# Shaping a nanobody against bacterial arsenate reductase

Bacterial arsenate reductase converts arsenate to arsenite, a step in arsenic detoxification. The site considered here is made mostly of loops, with a few residues from helices, and the binder is a nanobody (VHH).

Target sequence: MKKVLVLCTGNSCRSVMAEALINQLKDGYEAVSAGSFPAGYVHPKSIETLKRHGVDAGEPRSKSWDEFAGHEFDYVITVCDNAANEVCPVLMGSQTKLHWSTPDPAKAEGSDRDIEVAFDEAFNMLKTRIEQELP

Starting nanobody: EVQLVESGGGLVKPGGSLRLSCAASGFTFSTAHNAWFRQAPGKEREFVSAIYIDGSTRYVDSVKGRFTISRDNAKNSLYLQMNSLRAEDTAVYYCAALEVDFGRYRDYYYWGQGTLVTVSS

Residues are numbered sequentially along each chain, not by an antibody convention. All structures and changes in binding are computed, not measured in the laboratory.

In the starting model, the target's Phe37 is surrounded by nanobody residues from all three complementarity-determining regions (CDRs) and the framework. CDR3 also reaches target Tyr41, and CDR2 reaches target Asp66. Each trial alters the best design so far, called the parent.

## Trial 1: Y108F

Should Y108F be made, recognition of the target is predicted to stay about the same. In CDR3, Tyr108 only grazes target Lys107, and phenylalanine finds no lasting partner, so the hydroxyl appears dispensable. Although binder Ala50 gains contact with target Phe37, the parent is kept.

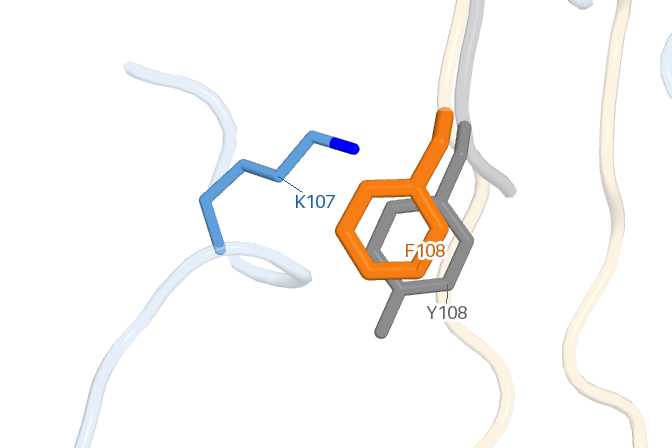
Y108F near target Lys107, with the old side chain gray, the new one orange and the target residue blue. The close-ups each come from a single predicted structure, whose polar contacts are dashed; the discussion ignores those that don't recur across predictions.

## Trial 2: A35W

On computed evidence, A35W looks like a major downgrade. Ala35 of CDR1 rests against target Phe37, and with tryptophan the nanobody cannot be reliably placed. The bulky indole probably takes space that the target's ring needs.

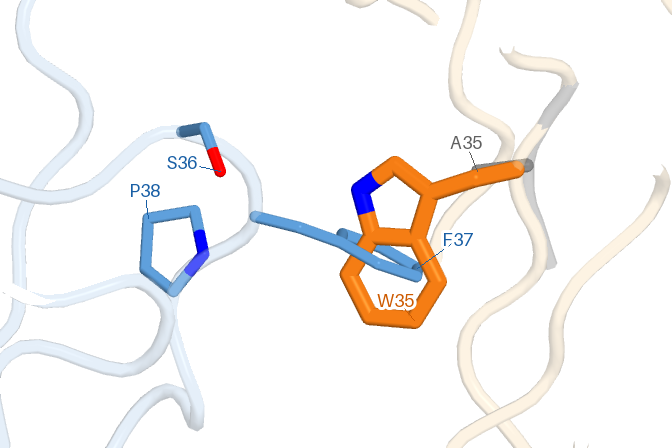
A35W overlaid on the parent's pose, beside target Ser36, Phe37 and Pro38.

## Trial 3: H33K + D107Y + Y108K

With H33K + D107Y + Y108K, predicted binding deteriorates relative to the parent. Beforehand, CDR1's His33 touches target Phe37, and CDR3's Asp107 makes a backbone hydrogen bond to target Lys107. The variant's placement is uncertain, and no one change can be blamed.

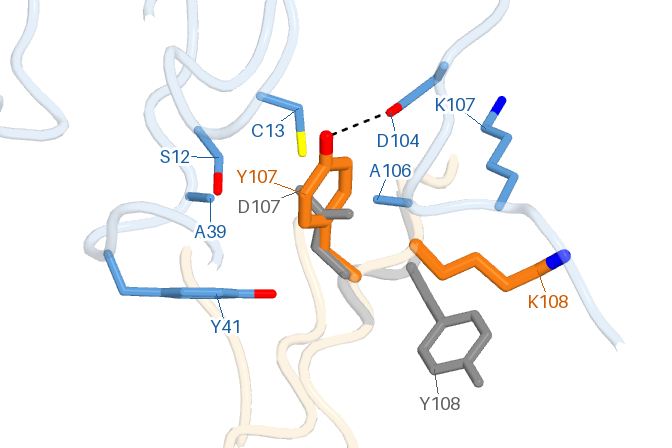
D107Y + Y108K, with target residues including Ala39, Tyr41 and Lys107.

## Trial 4: Y52L + Y105F + D107P

Y52L + Y105F + D107P leaves the modelled hold on the target far looser. In the parent, Tyr52 meets target Phe37, and Tyr105 lies against target His43 and Pro44. Losing a ring at 52 or constraining CDR3 with proline could be costly, but there is no dependable model of the variant to consult.

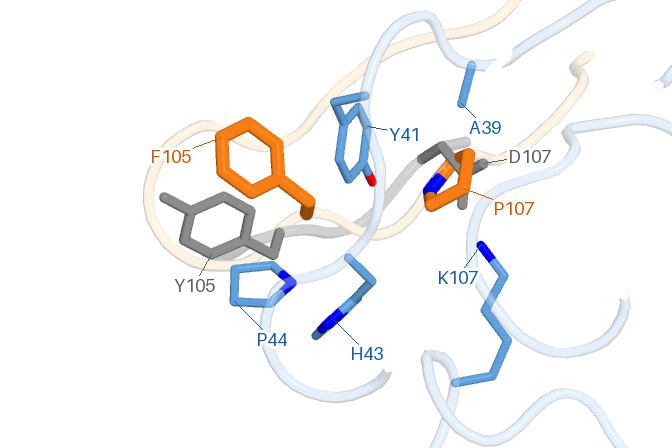
Y105F + D107P overlaid on the parent's pose, near target Tyr41, His43, Pro44 and Lys107.

## Trial 5: D107H

D107H gives a better predicted binder and becomes the parent. Aspartate's backbone hydrogen bond to target Lys107 gives way to histidine's contacts with target Ala39 and Tyr41, including a hydrogen bond to the tyrosine. A polar ring plausibly suits this patch better than a short carboxylate. The gain comes despite lost packing of binder Arg58 against target Asp66 and of binder Tyr105 against target Tyr41.

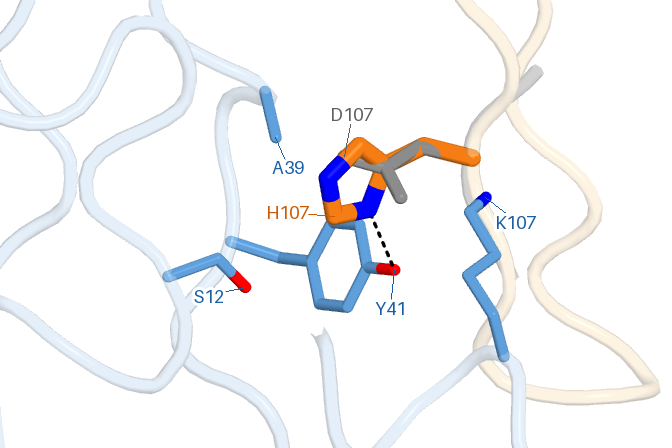
D107H among target Ser12, Ala39, Tyr41 and Lys107.

## Trial 6: Y109Q

According to the prediction, the Y109Q variant binds far worse than the parent. CDR3's Tyr109 lies against target Thr9, Gly10 and Phe37 and hydrogen-bonds to the backbone of the latter two. Glutamine yields no trustworthy complex, perhaps because it offers polar groups without the broad, rigid ring.

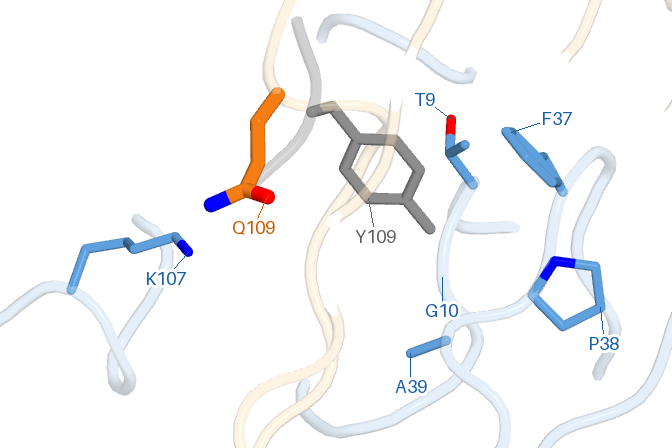
Y109Q overlaid on the parent's pose, near target Thr9, Gly10 and Phe37.

## Trial 7: R58N + L98I + Y105W

Should R58N + L98I + Y105W be made, recognition is expected to deteriorate sharply. The parent's Arg58 forms a salt bridge with target Asp66, Leu98 touches target Phe37 and Ala39, and Tyr105 meets target His43 and Pro44. Asparagine removes the charge while the other changes reshape the packing surfaces. No clear binding mode emerges, and the effects cannot be separated.

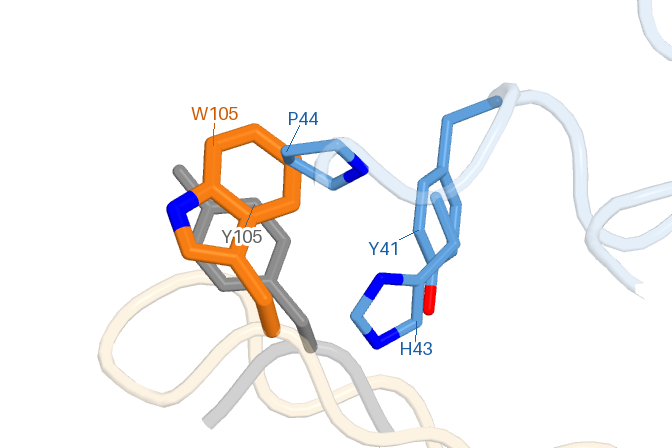
Y105W beside target Tyr41, His43 and Pro44.

## Trial 8: V100T

Checked computationally, V100T looks like a downgrade. Both valine and threonine at this CDR3 position touch target Tyr41, so the contacts do not explain the loss. Replacing a methyl with a hydroxyl may make burial against the ring less favorable.

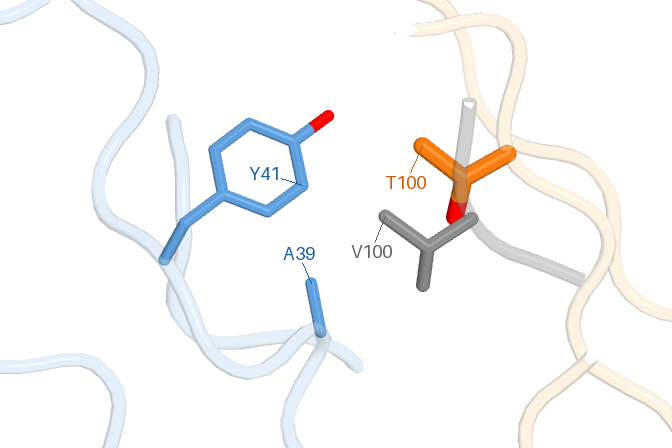
V100T beside target Ala39 and Tyr41.

## Trial 9: L98A + H107P + Y108K

For L98A + H107P + Y108K, computed binding falls below the parent's. Ala98 still touches target Phe37 but no longer reaches Ala39. Pro107 stays against target Tyr41 but loses the hydrogen bond and the Ala39 contact, while Lys108 has no regular partner. Other contacts come and go, but the smaller side chains at 98 and 107 may cover the target loop less well.

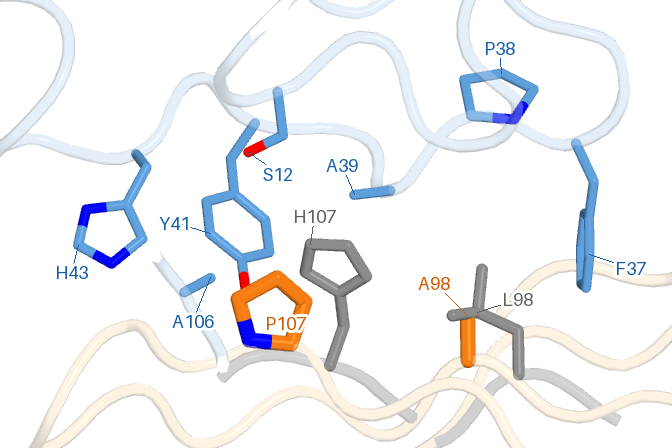
L98A + H107P, with target residues including Phe37, Ala39 and Tyr41.

## Trial 10: H33Y

H33Y leaves the predicted hold much looser than the parent's. His33 sits against target Phe37, whereas the tyrosine variant cannot be positioned with confidence. The larger ring may crowd this part of the interface.

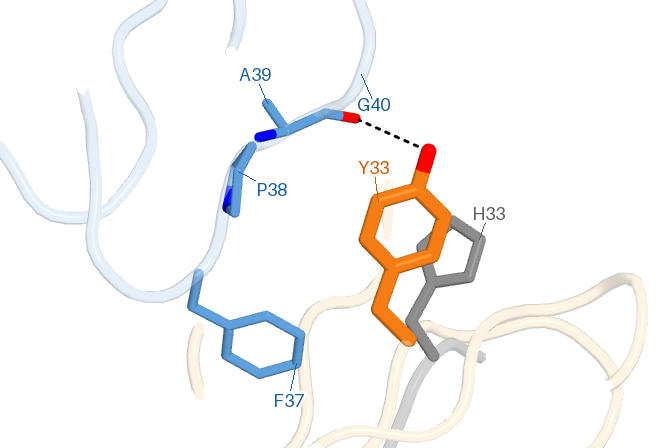
H33Y beside target Phe37, Pro38, Ala39 and Gly40.

## Trial 11: F102L

F102L makes a better binder in the model and joins D107H in the parent. Leucine keeps this CDR3 position against target Tyr41, and the packing that binder Arg58 and Tyr105 lost with D107H returns. A smaller hydrophobic side chain may let the interface settle more closely.

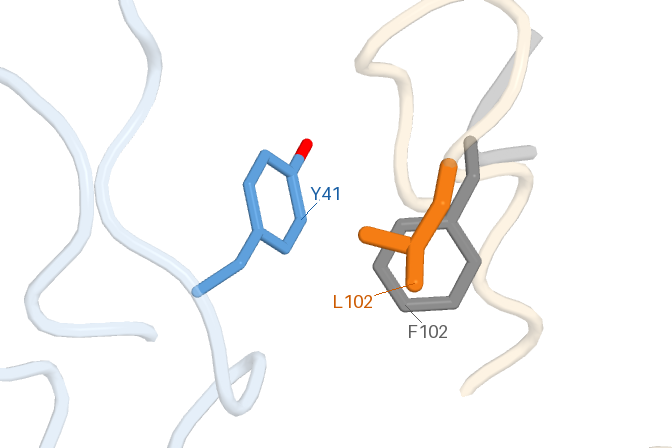
F102L beside target Tyr41.

## Trial 12: A32Y

The A32Y variant is predicted to bind about as well as the parent, which is retained. Neither side chain at this CDR1 position engages the target consistently, which probably explains why the added bulk is tolerated.

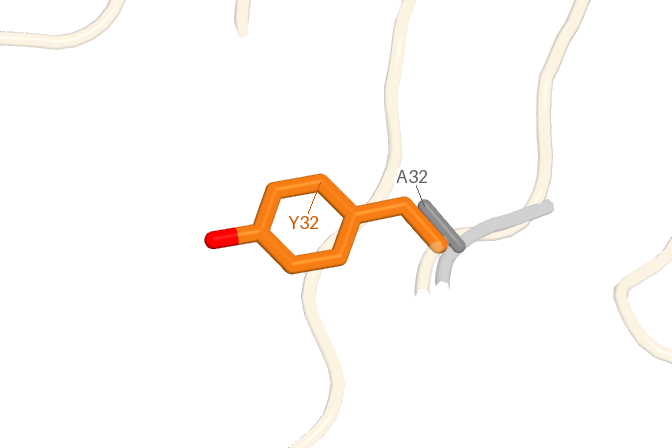
A32Y, with no target residue close enough to be drawn.

## Trial 13: R58Q

If R58Q is made, modelled recognition deteriorates greatly. CDR2's Arg58 hydrogen-bonds to target Ser64 and the Ser36 backbone, and forms a salt bridge with Asp66. Glutamine hydrogen-bonds to Ser64 and Asp66 but loses both the salt bridge and the backbone bond, and binder Ala50 parts from target Phe37. Arginine's charge and reach appear hard to replace.

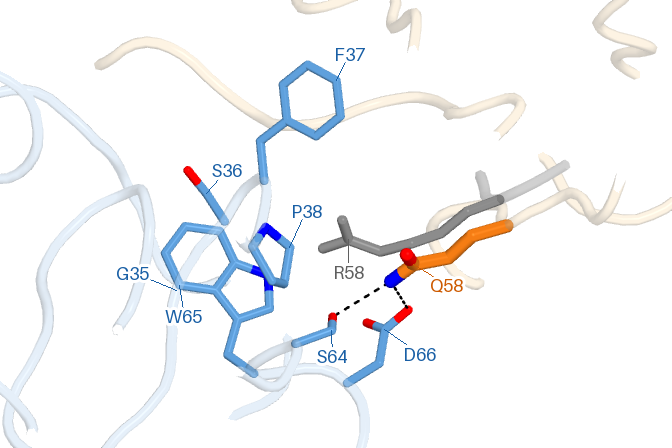
R58Q, with target residues including Ser36, Ser64 and Asp66.

## Trial 14: A35R

In the calculation, A35R looks like a severe downgrade. A long, charged side chain replaces the methyl against target Phe37, and no convincing complex results. Together with A35W, this suggests there is little spare room here.

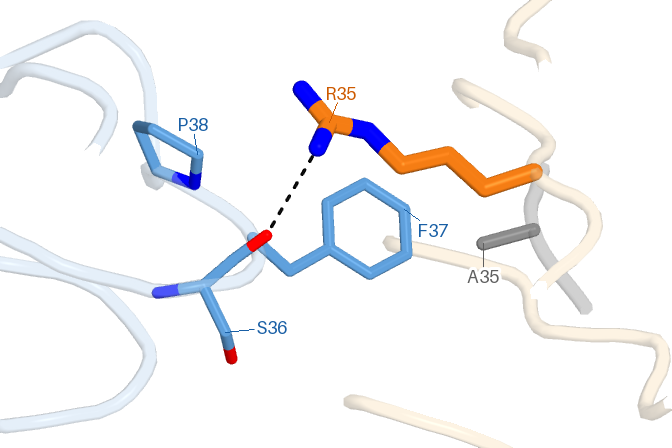
A35R beside target Ser36, Phe37 and Pro38.

## Trial 15: L98M + Y105V + H107L

With L98M + Y105V + H107L, predicted binding drops far below the parent's. Met98 adds contact with target Pro38, but Val105 loses the packing against target Tyr41, His43 and Pro44. Leu107 still covers target Ala39 and Tyr41, yet neither it nor Val105 hydrogen-bonds to that tyrosine. These losses may outweigh the gains, though contacts also shift elsewhere.

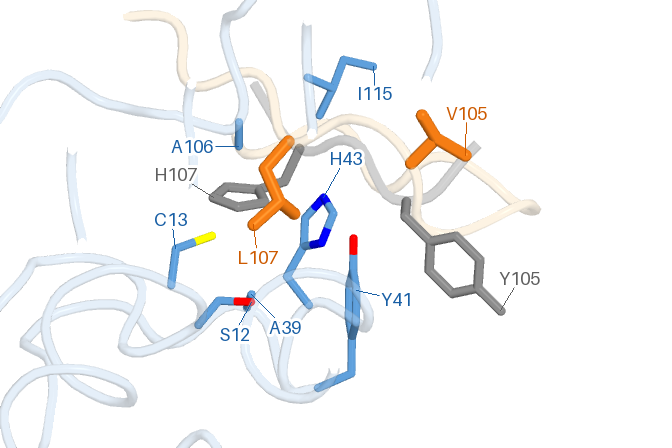
Y105V + H107L, with target residues including Ala39, Tyr41 and His43.

## Trial 16: H33Y + N34R + R58L

H33Y + N34R + R58L leaves the computed hold far looser and the binding mode unresolved. H33Y is already unfavorable alone, N34R puts a large cation where asparagine only brushes target Phe37, and leucine cannot maintain Arg58's salt bridge with target Asp66. Each could contribute.

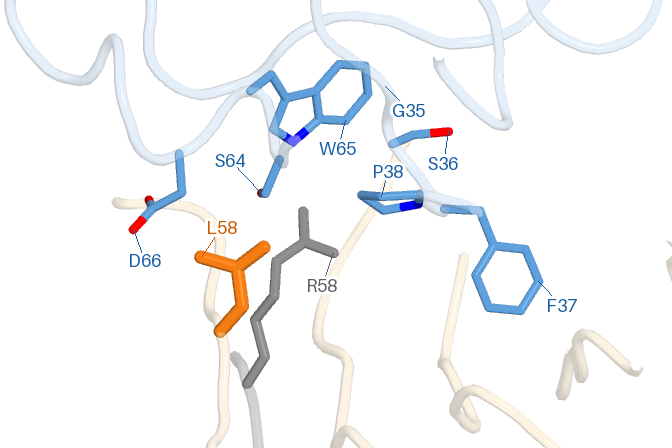
R58L, with target residues including Ser36, Ser64 and Asp66.

## Trial 17: Y105G

Y105G gives a worse predicted binder. Glycine preserves the backbone hydrogen bonds to target Tyr41 and His43 but loses the packing against them and Pro44. Binder Arg106 also loses its bond to the backbone of target Ala108. The tyrosine probably both supplies surface and steadies CDR3.

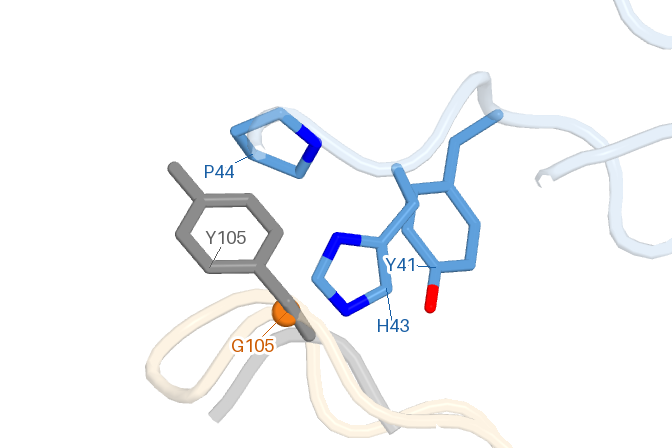
Y105G beside target Tyr41, His43 and Pro44.

## Trial 18: A32Y + H33K + L102M

According to the prediction, A32Y + H33K + L102M binds better than the parent, and all three changes are kept. Tyr32 has no stable target partner, and Met102 maintains contact with target Tyr41. Lys33 stays against target Phe37 and adds a hydrogen bond to the Ala39 backbone, while binder Val60 and Tyr105 lose some packing. Lysine's slender chain and polar tip plausibly suit this spot, but H33K is never tested alone and also appears in the unfavorable trial 3.

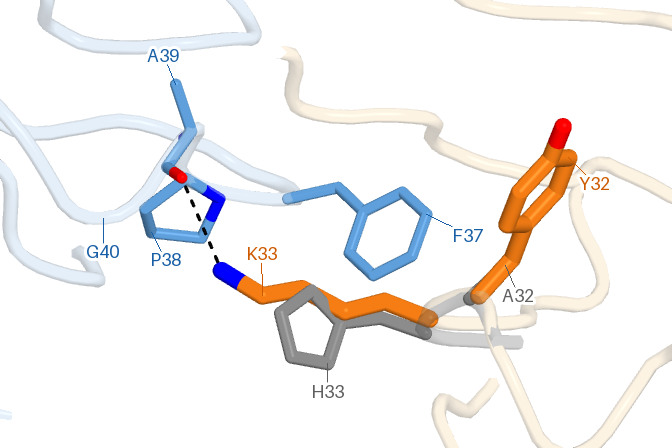
A32Y + H33K, with target Phe37, Pro38, Ala39 and Gly40.

## The resulting design

The best design carries A32Y + H33K + F102M + D107H. It is predicted to bind far better than the starting nanobody, with moderate confidence in the modelled interface.

Final sequence: EVQLVESGGGLVKPGGSLRLSCAASGFTFSTYKNAWFRQAPGKEREFVSAIYIDGSTRYVDSVKGRFTISRDNAKNSLYLQMNSLRAEDTAVYYCAALEVDMGRYRHYYYWGQGTLVTVSS

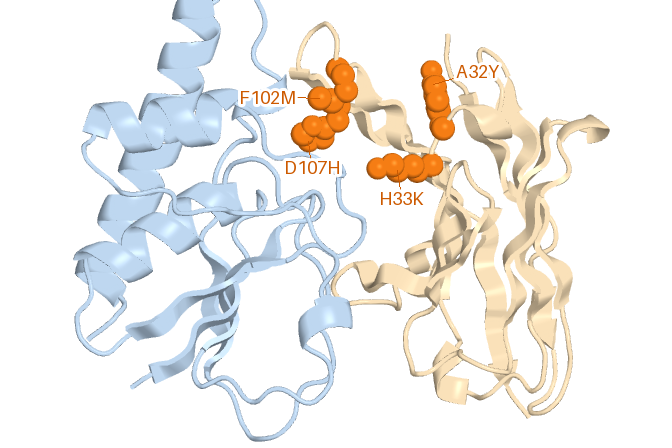
The final complex, with the target pale blue, the nanobody pale orange and the side chains that differ from the start as orange spheres.

## What this target wants from a binder

The predictions favor a close fit around target Phe37, with a small alanine at binder position 35 and tyrosine at 109. Leu98 and Lys33 also line this enclosure in the best design, although their individual contributions are unresolved.

Around target Tyr41, they favor nonpolar valine at binder position 100, leucine or possibly methionine at 102, and histidine at 107, which both packs and hydrogen-bonds. Binder Tyr105 extends this surface to target Pro44, and Arg58 supplies a long, positive partner for target Asp66. Binder positions 32 and 108 tolerate the single changes tried.

The predictions disfavor bulk at binder position 35, tyrosine at 33, a hydroxyl at 100, a neutral residue at 58, and removal of the rings at 105 and 109.